A tyrosine in a loop, just ahead of a helix that begins with two glycines, marks the binding site on this target, a PaaI family thioesterase from Burkholderia.

Target sequence: MGDQTVARFTPEAQYSGGVPDHVYGGMIASLLDCHGAASAAAFAYQSEGREIGEGPQPIRFVTASLKVDFKQPTPLGVELIVTGRLRSLEGRKAWIDLALTANGVTCAVGEMLAIRLPERSGV

Starting minibinder, 71 residues: GSNVIEFEYDIRMRRRRLDDGRTLVVLFIVWRAKGDPNPQRKAFVFEREPDGSATLTIRQVEVEEARALLR

Predicted structure:
């Protein structure tokens, strides 16, 4: 079992202007996209022995593909736990496995291929 | 042992009804790995059908563009 990334977030209906009686699927996909790309960067920093954000150039990834499978409705007002796990990091490619759980129930899973961007010259 | 990297999120969602009945849903996400002084920011814009049945488009935009769409 390798490294993982974790975030916690409680989607309050009255605070963020939620649209349905459960979390909007587009929001879930966007959160998984953000978490996946951030995870890829974090794992890349670790693989190079760098602290996240260390060095003159940030490590950046973009999403090449994201698959999201919705398993159960995602409740509002409940703490969500989003996790990322490194499946593989080879060359510019990072495969990230993603999950979103609420109250111990898996509400969505994701699979991301993230591609590392080249460093910007001159900065 | 396992290594766990924690992220912190601040997520805001806003809605605007367009003149043609479509709804814009704008998602603002600010995040950082714990201890990183430099948070990152993204915004996503979703256009939805007038009846709310489907999302027509999803695009990532700069935060300032997202703010302009809500005015």
């Amino acid at each position: 079992m390798g490294d993982q990334t974790v975030a916690r977030f409680t989607p309050e209906a009255q605070y963020s202007g939620g649209v349905p009686d459960h979390v909007y699927g587009g929001m879930i996909a966007s959160l998984l996209d953000c978490h996946g790309a951030a995870s890829a960067a974090a794992f890349a920093y670790q693989s190079e022995g760098r602290e996240i954000g260390e060095g003159p150039q940030p490590i950046r990834f973009v999403t090449a593909s994201l698959k999201v499978d919705f398993k159960q409705p995602t409740p509002l007002g409940v703490e969500l736990i989003v996790t990322g796990r490194l499946r593989s990091l080879e060359g510019r490619k990072a495969w990230i496995d993603l999950a979103l759980t609420a109250n111990g129930v898996t509400c969505a899973v994701g699979e991301m291929l993230a591609i590392r961007l080249p460093e910007r010259s001159g900065v | 042992g396992s290594n766990v990297i924690e992220f912190e999120y601040d997520i805001r969602m806003r809605r605007r009804r367009l003149d043609d009945g479509r709804t814009l849903v704008v998602l603002f996400i600010v995040w950082r790995a714990k201890g990183d002084p430099n948070p990152q920011r993204k915004a996503f814009v979703f256009e939805r059908e007038p009846d709310g049945s489907a999302t027509l488009t999803i695009r990532q935009v700069e935060v300032e563009e997202a703010r302009a769409l809500l005015r």

All structures and changes in binding described here are computed, and none is measured. Each mutant is made from the template, the best design so far, and all mutations are in the binder.

## Mutant 1

F7->D, D36->S and F46->Y are combined. F7, in the first strand, contacts target T5, H35, A38 and S39, loop residue D36 grazes target I52, and F46, in the third strand, meets target Y24 and G26. It seems from the prediction that this mutant binds far less strongly. No reliable pose emerges. Burying a charge in place of F7 is a plausible cause, though not an isolated one.

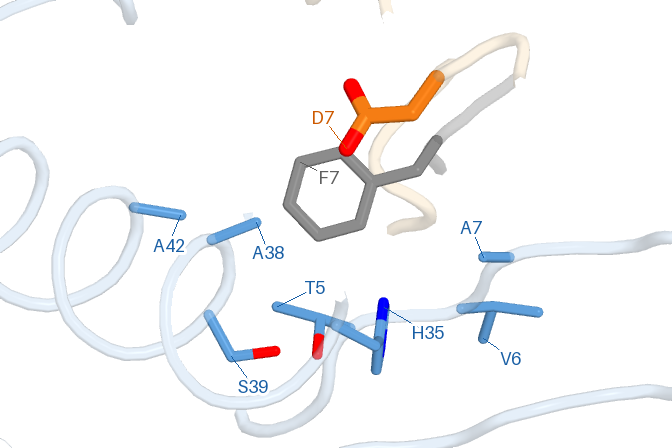
F7->D beside target T5, H35, A38 and S39, with the old side chain gray, the new one orange and the target blue. In every panel, a dashed line is a polar contact in that particular model; the discussion ignores those that don't recur across predictions.

## Mutant 2

Y9->M comes with L56->I. Y9, in the first strand, touches target A7 and L31 and hydrogen-bonds to target H35, while loop residue L56 has no lasting contact. The model gives tighter binding, and this becomes the template. M9 lies along target A7, R8 and F9, and I56 stays free. Flexible methionine may fit the target's strand better than a rigid ring does.

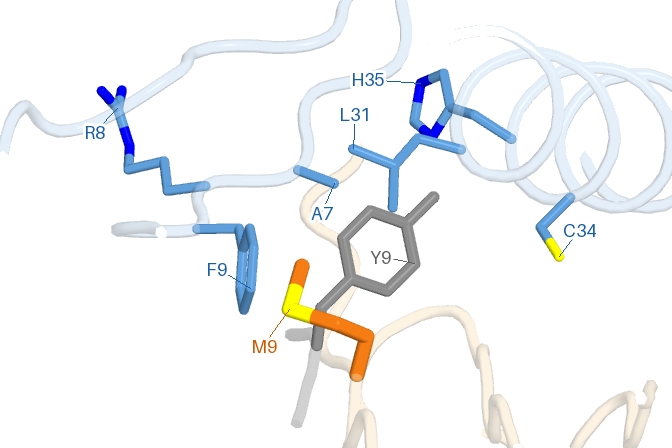
Y9->M near target A7, R8, F9 and H35.

## Mutant 3

The mutations are V4->T, I11->P and D36->L. In the first strand, V4 rests on target Q4 and V6, and I11 on target F9, Y15 and M27. D36 meets target I52. Predicted affinity is far lower than the template's. T4 adds a hydrogen bond to target Q4 and L36 keeps its partner, but P11 trades packing on target Y15 and M27 for L31. Proline, lacking an amide hydrogen, may disturb the strand.

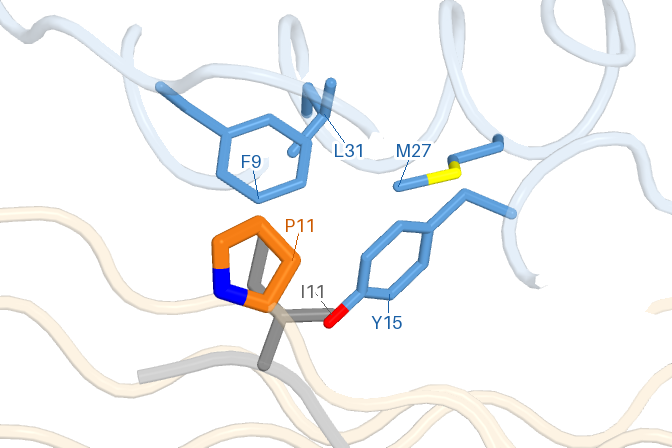
I11->P among target F9, Y15, M27 and L31.

## Mutant 4

V4->T and I11->P replace the same two strand residues, with D36 left in place. Binding is predicted to weaken. P11 reaches target F9, M27 and L31 but no longer packs against Y15. The milder loss suggests that D36->L did additional harm in mutant 3, although its contacts do not show why.

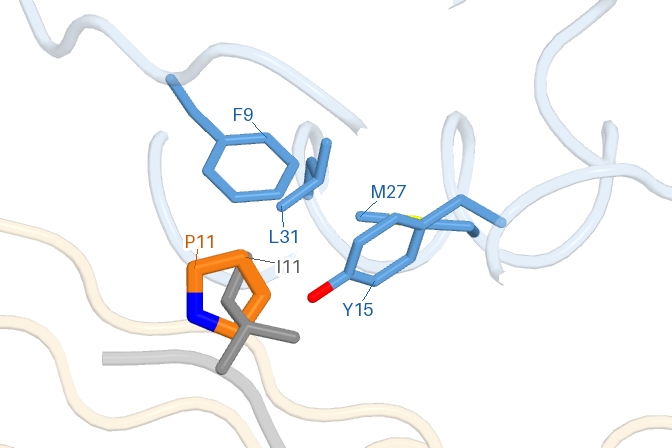
I11->P with target F9, Y15, M27 and L31.

## Mutant 5

I5->T is paired with V25->L. I5 pairs its backbone with target Q4 and V6 and contacts target G2, T5, A42, Q46 and I52. V25, in the second strand, has no stable partner. The mutant appears in the model to bind less strongly. Binder T5 keeps the backbone pairing but packs only on target T5, while L25 reaches target Y24. Either the lost packing or the bulkier leucine could be responsible.

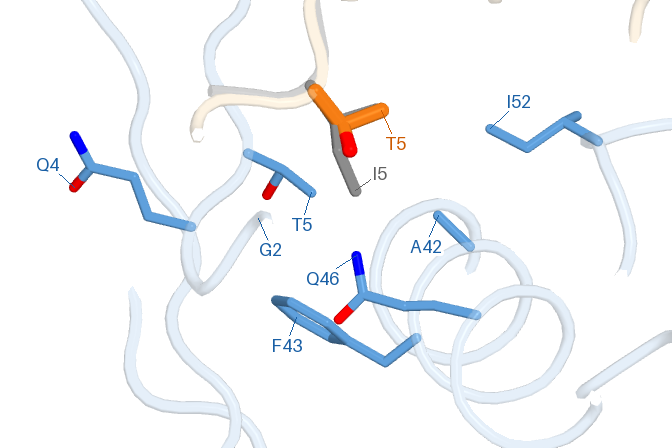
I5->T near target T5, A42, Q46 and I52.

## Mutant 6

Here the mutations are V4->T, R12->E, K42->R and I58->P. V4 touches target Q4 and V6, and R12 has no persistent contact. K42, in the third strand, forms a salt bridge with target D33 and rests on C34, and loop residue I58 brushes target G26. With these introduced, we see tighter computed binding, and all four are carried forward. T4 hydrogen-bonds to target Q4, E12 stays free, R42 retains both partners and P58 settles on target A29. Added polar bonding and a stiffer loop may both help.

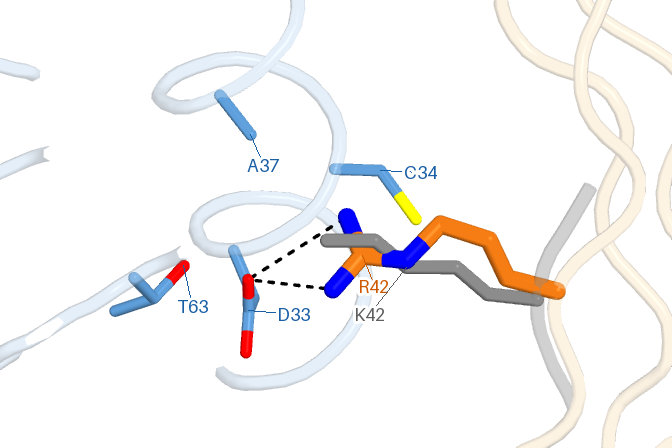
K42->R beside target D33 and C34.

## Mutant 7

M9->A and A33->N alter the residue lying on target A7, R8 and F9 and a second-strand residue touching target I52. Modelled affinity falls far below the template's. No dependable pose is found. Alanine probably leaves a gap, and polar asparagine may suit the target's isoleucine poorly.

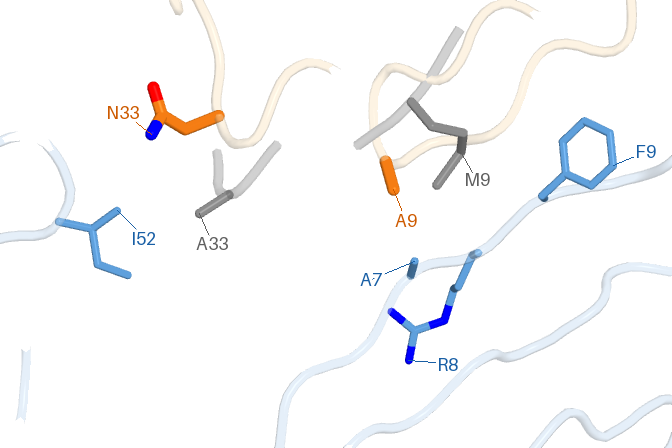
M9->A and A33->N laid onto the earlier design's pose, with target A7, R8, F9 and I52.

## Mutant 8

N3->M, M13->I and R42->K are made together. Loop residue N3 bonds through its backbone to target D3 and Q4, first-strand M13 contacts target Y15, Y24 and M27, and R42 bridges to target D33. The prediction is weakened binding. M3 adds target M1, but I13 touches only target Q14 and Y15, and K42 loses the salt bridge. The longer reach of methionine and arginine may matter at positions 13 and 42.

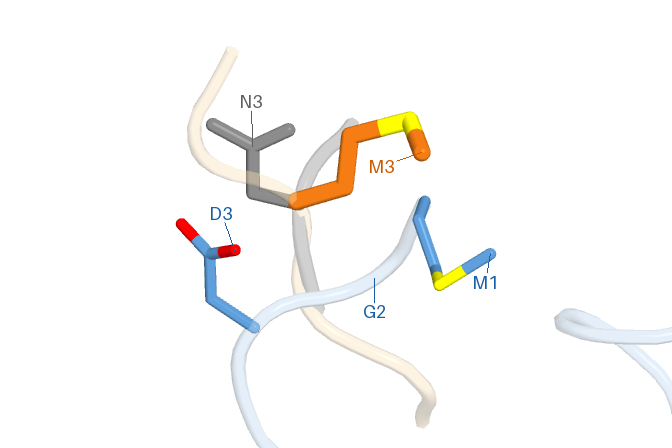
N3->M near target M1, G2 and D3.

## Mutant 9

E6->K, F7->A and M9->K all fall in the first strand. E6 skims target V6 and R8, F7 contacts target T5, A7, H35 and A38, and M9 lies on target A7, R8 and F9. This mutant is expected to bind far less strongly. The model cannot place it with confidence. Removing two hydrophobic side chains while adding positive charge near target R8 is a likely explanation.

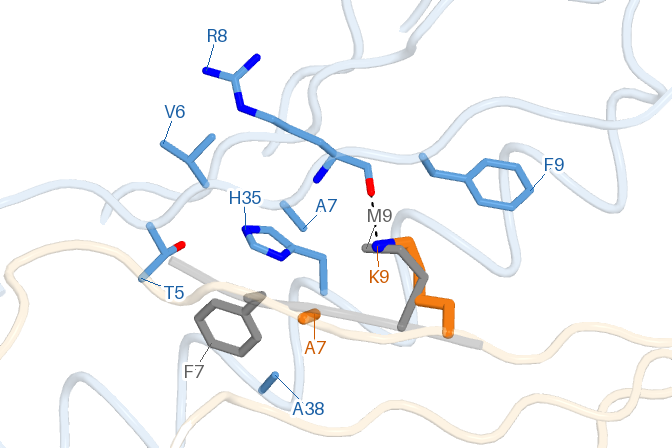
F7->A and M9->K with target A7, R8, F9, H35 and A38.

## Mutant 10

I11->P joins I56->V and P58->F. I11 touches target F9, Y15 and M27, I56 is free, and P58 rests on target A29. Introducing them loosens predicted binding. P11 keeps only target F9, V56 remains free and F58 meets target G26. Reduced packing at position 11 may contribute.

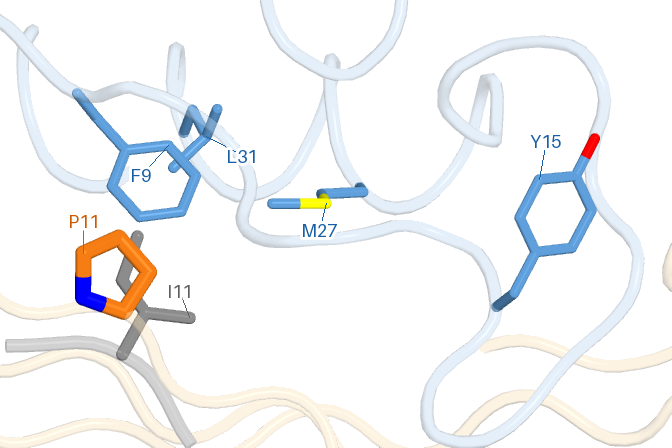
I11->P near target F9, Y15 and M27.

## Mutant 11

M9->Y and P58->I restore two starting residues, replacing those on the target's A7–F9 stretch and on target A29. Computed affinity is far lower. Y9 regains its hydrogen bond to target H35 but leaves R8 and F9, and I58 has no lasting contact. With mutant 2, this suggests that packing along the target's strand is worth more than that bond, though position 9 never changes alone.

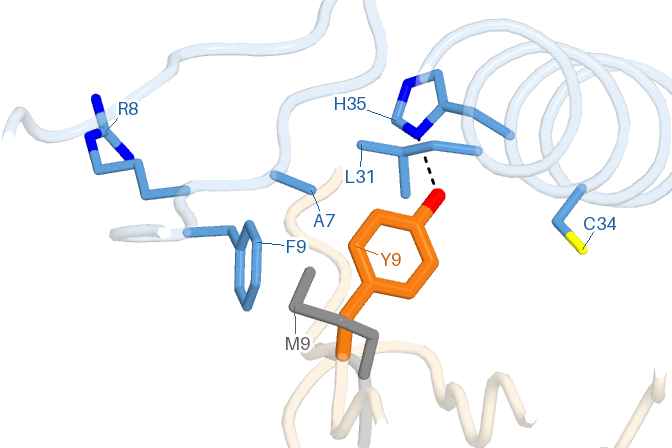
M9->Y near target A7, F9, L31 and H35.

## Mutant 12

D10->K accompanies I11->P. D10 has no stable contact, whereas its neighbor I11 touches target F9, Y15 and M27. Predicted binding is greatly weakened. K10 stays free, P11 stops packing on target Y15, and binder M9 loses target F9. The strand may shift, but the contacts do not explain the size of the loss.

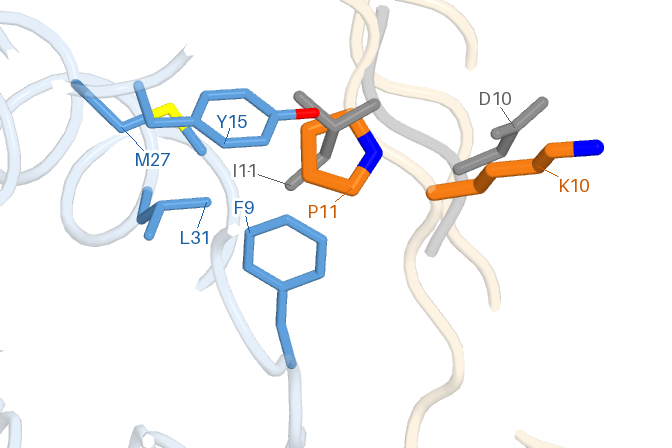
I11->P and D10->K with target F9, Y15, M27 and L31.

## Mutant 13

I5->T is combined with A54->D and I56->P. I5 pairs with the target's strand and touches target T5 and Q46, while loop residues A54 and I56 have no steady partners. The mutant seems, by prediction, to bind more strongly, and it becomes the template. Binder T5 keeps only its backbone bonds. D54 contacts target Y24 and hydrogen-bonds to the backbone of G25, and P56 rests on target F70. Aspartate suits the free amides at the start of a helix. Since I5->T also appears in the weaker mutant 5, the loop is the likelier source of the gain.

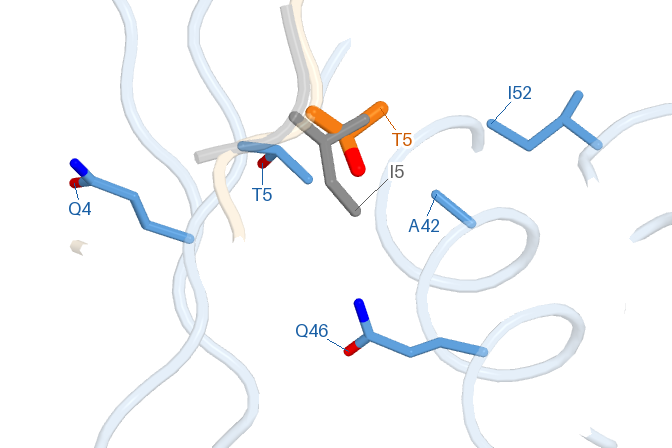
I5->T near target Q4, T5 and Q46.

## Mutant 14

I11->P and P56->I replace the residue on target F9, Y15 and M27 and the one on target F70. Together they give looser modelled binding. P11 bonds through its backbone to target Y15 but no longer packs on it, and I56 touches target G25 and F70. Every mutant containing P11 loses that packing and is predicted to bind worse, which points to the proline without isolating it.

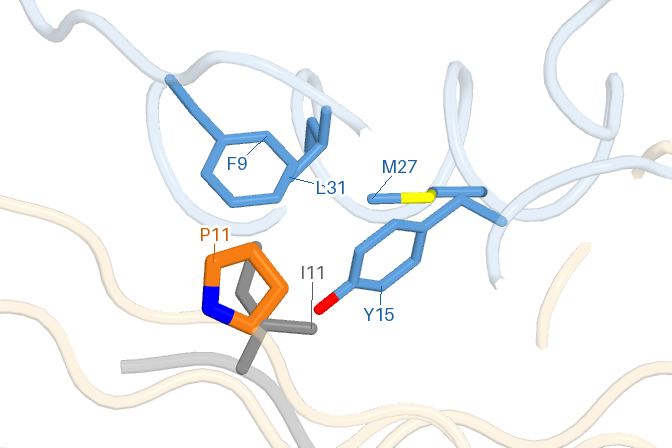
I11->P beside target F9, Y15 and M27.

## Mutant 15

R14->E is paired with L27->I. R14, in the first strand, has no regular contact, and L27, in the second, lies on target M27. Expected affinity is lower than the template's. E14 stays free and I27 keeps its partner, but binder I11 loses target Y15. Altered branching or charge may unsettle nearby packing.

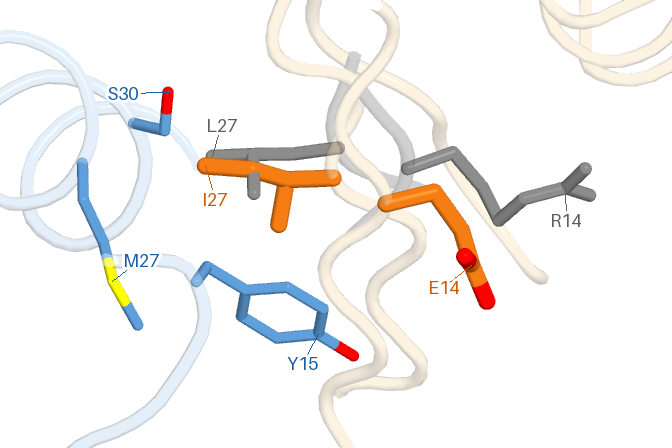
L27->I and R14->E with target Y15, M27 and S30.

## Mutant 16

V25->L, L27->I and P56->I change residues touching target Y24, M27 and F70, respectively. The computed result is greatly weakened binding. Each keeps its partner, yet hydrogen bonds from binder R15 to target Y24 and from binder W31 to target H35 disappear. Side-chain shape may therefore matter even among similar hydrophobic residues.

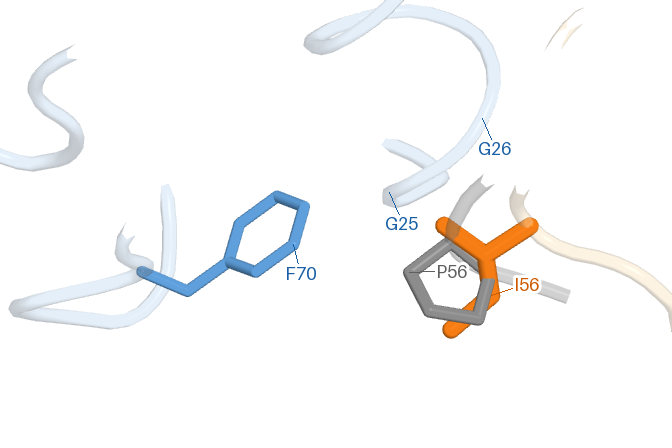
P56->I near target G25, G26 and F70.

## What the target favors

The best design is mutant 13, with a confidently modelled interface and far better predicted binding than the start.

Final sequence: GSNTTEFEMDIEMRRRRLDDGRTLVVLFIVWRAKGDPNPQRRAFVFEREPDGSDTPTPRQVEVEEARALLR

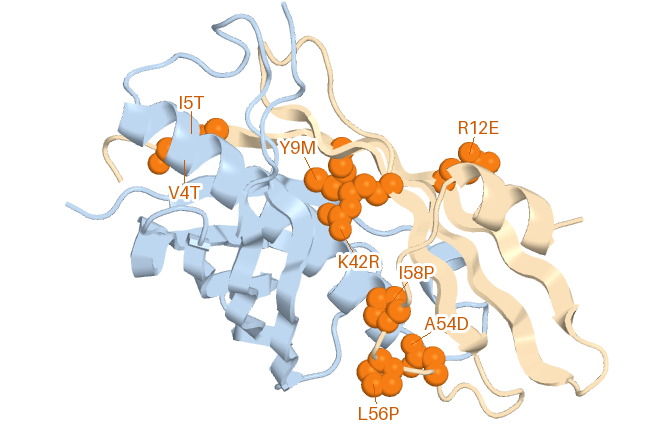
The whole final complex, with the target pale blue, the binder pale orange and side chains that differ from the start as orange spheres.

The predictions favor a binder strand that pairs with target Q4 and V6 and carries hydrophobic F7, M9, I11 and M13 across target H35, F9, Y15 and Y24. Binder L27, W31, F44 and F46 cover the target helix from G26 to H35, with R42 supplying a positive charge for target D33. In the binder's loop, the favored combination is D54 at target G25, with prolines at 56 and 58 against target F70 and A29.

Although no mutation is tested alone, the predictions argue against small or charged residues at binder positions 7 and 9, tyrosine at 9, proline at 11 and leucine at 36. They also caution against seemingly conservative swaps at 25 and 27.